# Side-chain changes in a minibinder against a Solibacillus peptidylprolyl isomerase

A site built from β-strands and their flanking loops poses a mixed chemical problem: a binder must satisfy exposed backbone groups, cover nonpolar side chains and accommodate nearby charges, all in one arrangement. Here a 67-residue minibinder faced such a site on a peptidylprolyl isomerase from an unclassified Solibacillus. All structures and binding outcomes described were computed, not measured.

Target sequence: MRRILFLGLLTLFLLTGCNSSTLSFSEIENVPKNVQSTINTDNTLQLIYKDENSYYVVFHSSGIVTGNVVFTDRTLTIQFEVQDEDKHPLKQHVYILERDPVQEMIAVTVNGKSTHFDNFTTGL

Starting binder: DDDDDDDETYYLFIYKVEEDGKTYYLLVVKVEKDGKIKYLLIKDEDYSEETLREAFREAEERVEASQ

Backbone model:
Amino acid sequence: MRRILFLGLLTLFLLTGCNSSTLSFSEIENVPKNVQSTINTDNTLQLIYKDENSYYVVFHSSGIVTGNVVFTDRTLTIQFEVQDEDKHPLKQHVYILERDPVQEMIAVTVNGKSTHFDNFTTGL
Amino acid sequence: DDDDDDDETYYLFIYKVEEDGKTYYLLVVKVEKDGKIKYLLIKDEDYSEETLREAFREAEERVEASQ
Repeated sequence: MRRILFLGLLTLFLLTGCNSSTLSFSEIENVPKNVQSTINTDNTLQLIYKDENSYYVVFHSSGIVTGNVVFTDRTLTIQFEVQDEDKHPLKQHVYILERDPVQEMIAVTVNGKSTHFDNFTTGL
Repeated sequence: DDDDDDDETYYLFIYKVEEDGKTYYLLVVKVEKDGKIKYLLIKDEDYSEETLREAFREAEERVEASQ
């Protein structure tokens, strides 16, 4: 049994030796000062370049926001679901999007509707 | 009639980025087709006519592949 387990480990190691795939989308509460200085409440959606593998995503909404990301057909889609629109004070939501540095398409939806970024920011 | 092949709209934006003391350019190709908006982001060390043409070609290929 130990030899079978060892062969299984070796096979898994070989299968994972090619490339590591990373995709994460997490809301942050403590926004760095240099990032905060680029954010404008007049921009509903803003994409901020962080580094080769990561971005800040900023969404302003007067509803209850749930955000997630899906990757299908070489397109990374940021999905925002908003409930009770216009029933709450306008709130800033800031996320860190981390992904592999491959040339992939990015899209954004709000309640399933394709939406544009109002601003792209670099130079942090 | 000839417009049936060109019902896509492409926009290019170029941004300067600094990493580890070196200057790069972020090429952002925005594609609008059938009410859907997608972005291709390419980081490069410079931009030339050839680099810009390649960015548009890549964006077109990605849009075609998703159909």

The starting binder served as the first running best. Residues belong to the binder unless assigned to the target.

## Round 1

Y15I/L41A: predicted binding deteriorated sharply versus the running best. Y15, on the first strand, had rested against target F120 and T122, and L41, on the third, against target Y55. The variant could not be placed reliably. Removing an aromatic ring and trimming leucine to a methyl group probably left too little nonpolar contact.

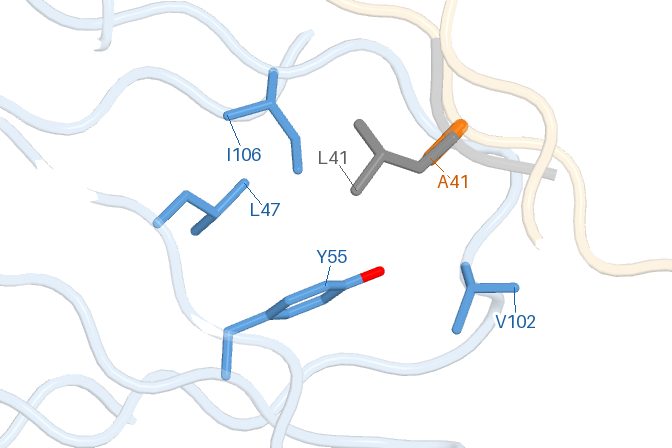
L41A near target L47, Y55, V102 and I106, with the old side chain gray, the new one orange and target residues blue. Each close-up shows one of several predicted models, with close polar atoms joined by dashes; only those that persist from model to model count as bonds in the text.

## Round 2

With K16T/V28I/K43I/E58R on the binder, computed affinity decreased greatly, and no dependable complex emerged. Previously, the K16 backbone had hydrogen-bonded to target T122, V28 had contacted target F120, and E58 had grazed target Q103. K43 had formed a salt bridge with target E52, which isoleucine cannot do. That loss was a plausible cause, although it was not isolated.

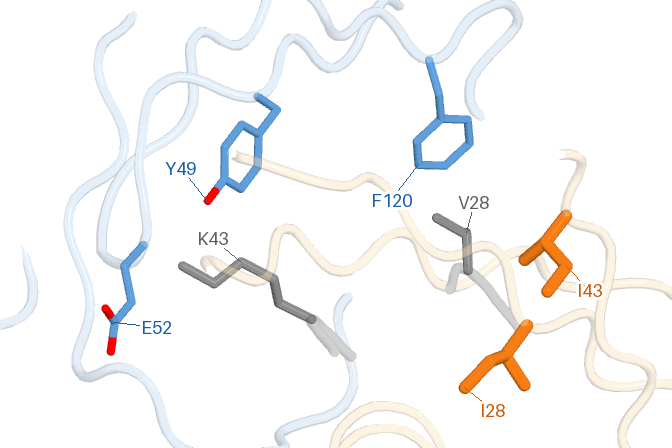
K43I and V28I overlaid on the earlier pose, with target Y49, E52 and F120.

## Round 3

Swapping in Y39F/K43L gave a much weaker binder in the prediction, with no trustworthy placement. Y39 had paired its backbone with target I106, lain against target F117 and F120, and hydrogen-bonded to the backbone of target F117. Phenylalanine lacks the tyrosine hydroxyl, and leucine lacks the charge that K43 had offered target E52. Either polar loss could have mattered.

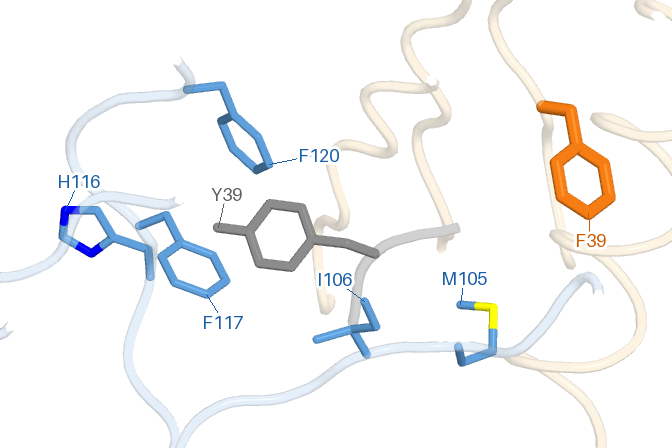
Y39F overlaid on the earlier pose, with target I106, F117 and F120.

## Round 4

When Y24K/V28I/I37V/K43I was introduced, modelled binding weakened severely and the binder's position became uncertain. Y24 had made no lasting contact, V28 had met target F120, and I37 had leaned on target H116 while its backbone hydrogen-bonded to target S114. The K43 salt bridge to target E52 was again removed, adding circumstantial evidence for its importance.

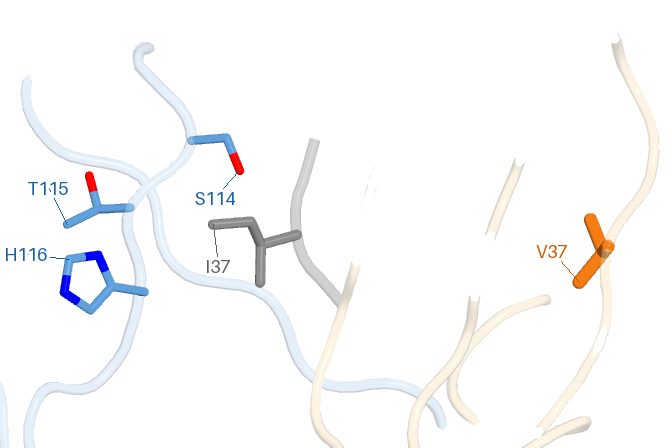
I37V overlaid on the earlier pose, with target S114, T115 and H116.

## Round 5

With E19Y/I42K/K43N/R62E, affinity was expected to fall steeply. E19 had hydrogen-bonded to target Y49, I42 and R62 had both contacted target Q103, and K43 had paired with target E52. Glutamate at position 62 might have relieved repulsion from target R74, but it also brought negative charge toward target E104. Without a credible complex, these effects remained conjectural.

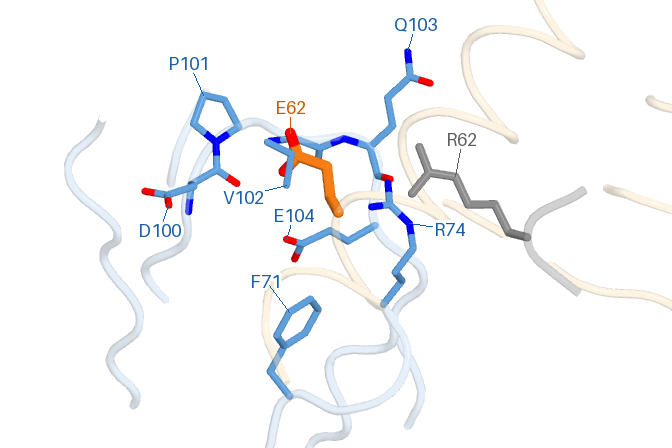
R62E overlaid on the earlier pose, with target R74, Q103 and E104.

## Round 6

The G35T/K38F/L40K/R62I variant was predicted to be far less able to bind, and found no convincing position. G35 had only skimmed target S114, but K38, L40 and R62 had all touched target M105. Changing those neighbours together, including putting a charge in place of leucine, may have disrupted the packing around this methionine.

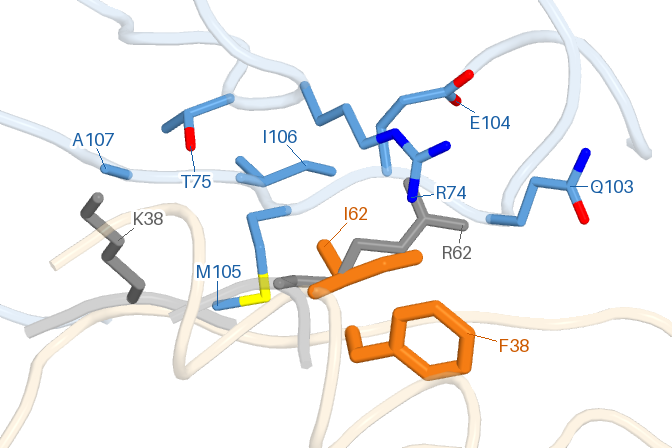
R62I and K38F with target R74, T75, Q103 and M105.

## Round 7

Y15F/V28I/K38Y/L52I: predicted binding improved over the running best. F15 retained the contacts with target F120 and T122, the larger I28 stayed against target F120, and F13 newly joined them on that ring. Y38 kept the lysine's contact with target M105 but not with target T75. Position 52 remained out of steady contact, and the K16 backbone bond to target T122 disappeared.

Fuller nonpolar coverage of target F120 and M105 was a reasonable explanation, though no change could be credited alone. V28I, also present in rounds 2 and 4, was evidently tolerable in this combination. All four changes were carried forward.

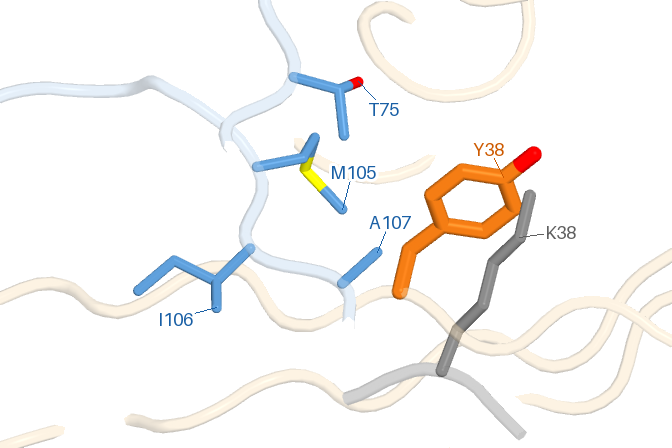
K38Y with target T75, M105, I106 and A107.

## Round 8

With I42K/E58R on the binder, computed affinity increased relative to the running best. Position 42 had no persistent contact just before or after the change. On the helix, E58 had merely brushed target Q103, whereas R58 formed a salt bridge with target E104. L40 shifted from target Q103 to E104, and R62 also left target Q103. L41 gained contact with target L47 and a backbone-to-backbone hydrogen bond with target E104.

The charge reversal probably suited this acidic residue and helped extend the strand pairing, although K42 could have contributed indirectly. Both changes were carried forward.

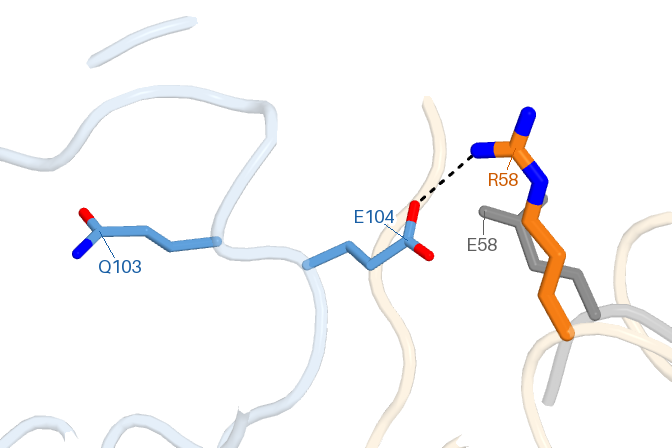
E58R with target Q103 and E104.

## Round 9

Swapping in E19V/I37V left a much weaker binder in the model. V37 preserved the interactions with target S114 and H116. V19, however, lost the glutamate's hydrogen bonds to target Y49 and the backbone of target E52, and K43 ceased packing against the latter. A new contact between K36 and target S114 did not compensate. This suggested that the bonds made by E19 outweighed its repulsion from target E52.

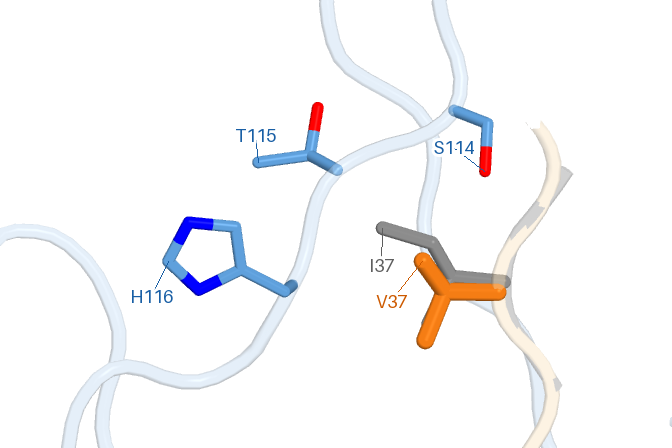
I37V with target S114, T115 and H116.

## Round 10

When K16Y/E19H/I37L/Y39S was introduced, predicted binding weakened drastically, leaving no reliable complex. K16 had been marginal at target T122, and I37 had contacted target H116. The likelier liabilities were replacing E19, with its hydrogen bonds, and shrinking Y39, since serine is too small to cover target F117 and F120.

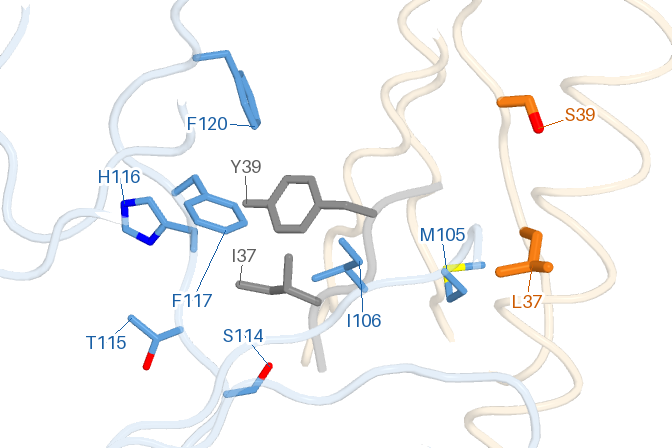
Y39S and I37L overlaid on the earlier pose, with target I106, H116, F117 and F120.

## Round 11

With D6N/K36E, affinity was expected to stay about the same, and the changes were not retained. Loop position 6 remained without steady contact, while position 36 only grazed target S114 with either charge. These peripheral positions appeared to tolerate changes in charge.

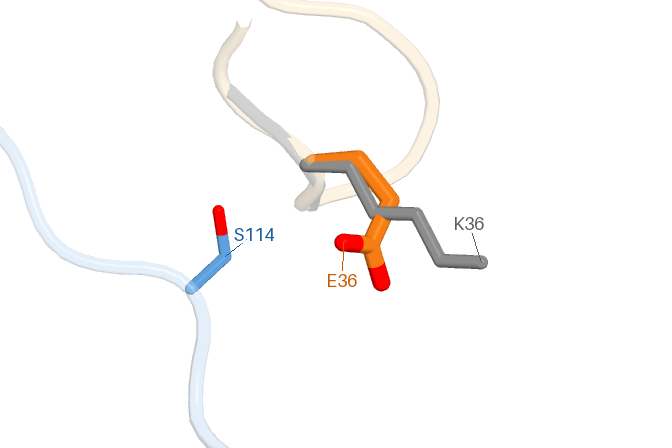
K36E with target S114.

## Round 12

The F15W/Y39M/R58I/S66N variant was modelled as far less able to bind. W15 still met target F120 and T122, but F13 lost contact with target F120 as L26 and L41 gained it. M39 kept its backbone pairing and its packing against target F117, yet lost both the hydrogen bond to that residue and contact with target F120. I58 lay against target Q103, and both arginine salt bridges to target E104, from positions 58 and 62, vanished. These losses probably outweighed the added N66 hydrogen bond to the backbone of target D73.

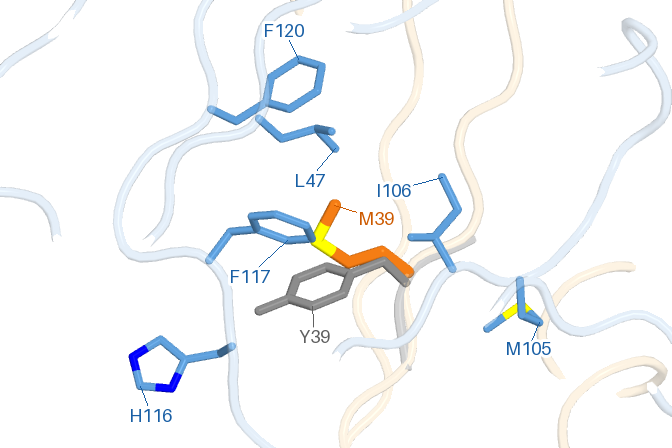
Y39M with target I106, F117 and F120.

## Round 13

F15K/E19K/I37V/L40F: predicted binding deteriorated greatly versus the running best. K15 reached target T122 but no longer target F120, whose nonpolar ring probably preferred phenylalanine. K19 made no stable contact, despite carrying a charge opposite to target E52. V37 lost target H116, and F40 lost target M105. Although some contacts appeared elsewhere, the losses were too widespread to assign to one change.

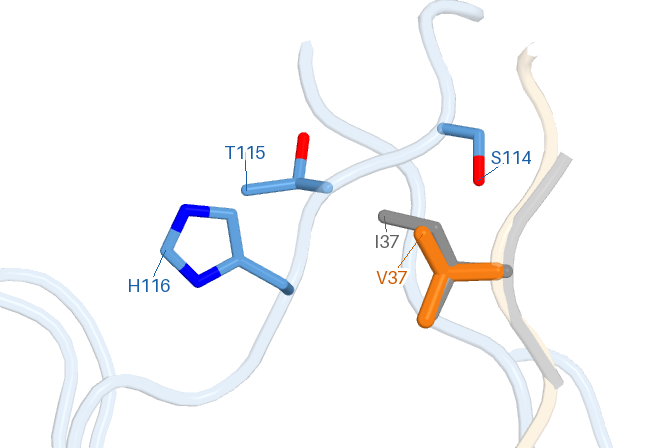
I37V beside target S114, T115 and H116.

## Round 14

With D7G/L12P on the binder, computed affinity decreased. Neither position engaged the target steadily before or after, so direct contacts did not explain the result. Elsewhere, S66 lost its hydrogen bond to target T75, while R58 added packing against target E104. Proline lacks a backbone amide hydrogen and may have distorted the first strand.

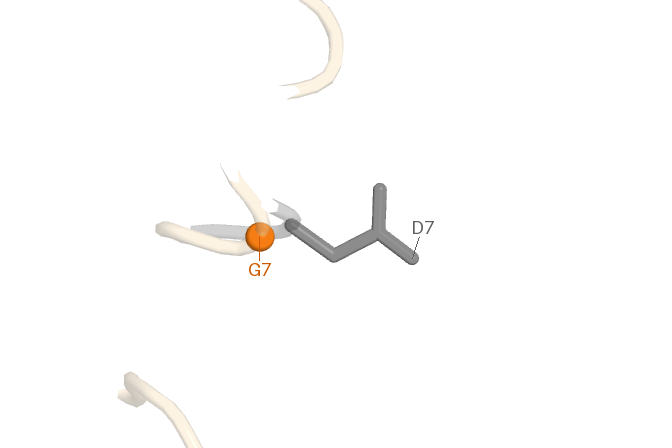
D7G, with no target residue near enough to be drawn.

## Round 15

Swapping in F15D/S66N produced a weaker binder in the prediction. D15 gained a hydrogen bond to target T122 but gave up target F120. N66 maintained the bond to target T75 and added contact with target D73. As in round 13, a charged side chain at position 15 seemed a poor substitute for aromatic packing.

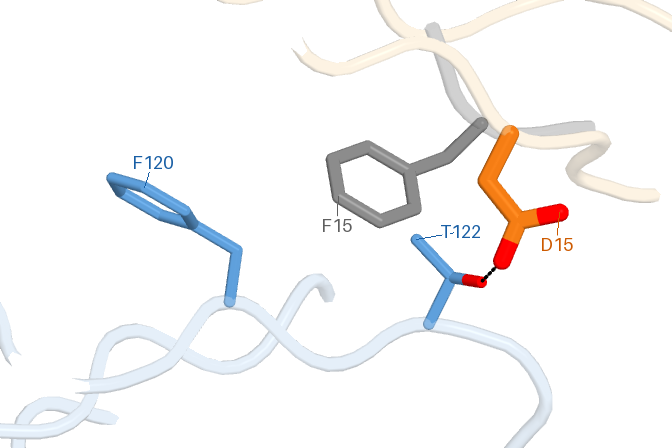
F15D with target F120 and T122.

## Round 16

When L26I/K30R/Y38I/A65I was introduced, modelled binding weakened. I26 stayed against target Y49, R30 settled onto target H116, and I65 made no consistent contact. I38 scarcely reached target M105, which tyrosine had covered. Elsewhere, L41 lost target L47, and R62 lost its salt bridge to target E104. These losses apparently exceeded the benefit of extra packing by R30, I37 and Y39.

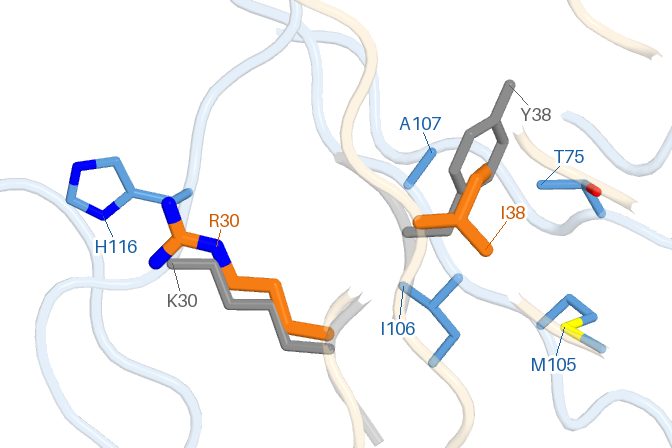
Y38I and K30R with target T75, M105 and H116.

## The resulting design

The overall best came from round 8 and carried Y15F/V28I/K38Y/I42K/L52I/E58R. It was predicted to bind far better than the starting binder, through a confidently modelled interface.

Final binder: DDDDDDDETYYLFIFKVEEDGKTYYLLIVKVEKDGKIYYLLKKDEDYSEETIREAFRRAEERVEASQ

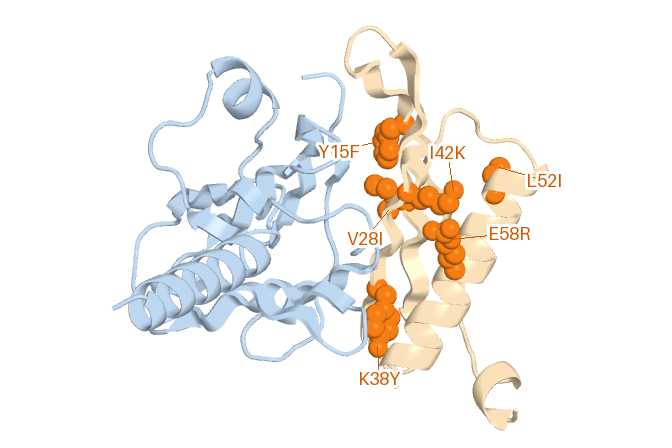
The final complex, with the target pale blue, the binder pale orange and side chains differing from the start as orange spheres.

The predictions favored a binder strand paired through Y39 and L41 with the backbone of target I106 and E104. Tyrosine suited position 39, offering both a ring and a hydrogen bond to target F117. Aromatic F13 and F15, with aliphatic I28, surrounded target F120, while Y38 and L40 covered target M105 and L41 reached target L47 and Y55. Around this nonpolar centre, the preferred polar partners were E19 for target Y49, K43 for target E52, and R58 and R62 for target E104.

Because changes always came in groups, these preferences remained inferences. The predictions argued against charge at positions 15 or 40, smaller side chains at 39 or 41, replacement of E19, loss of positive charge at 43, 58 or 62, and proline within the first strand.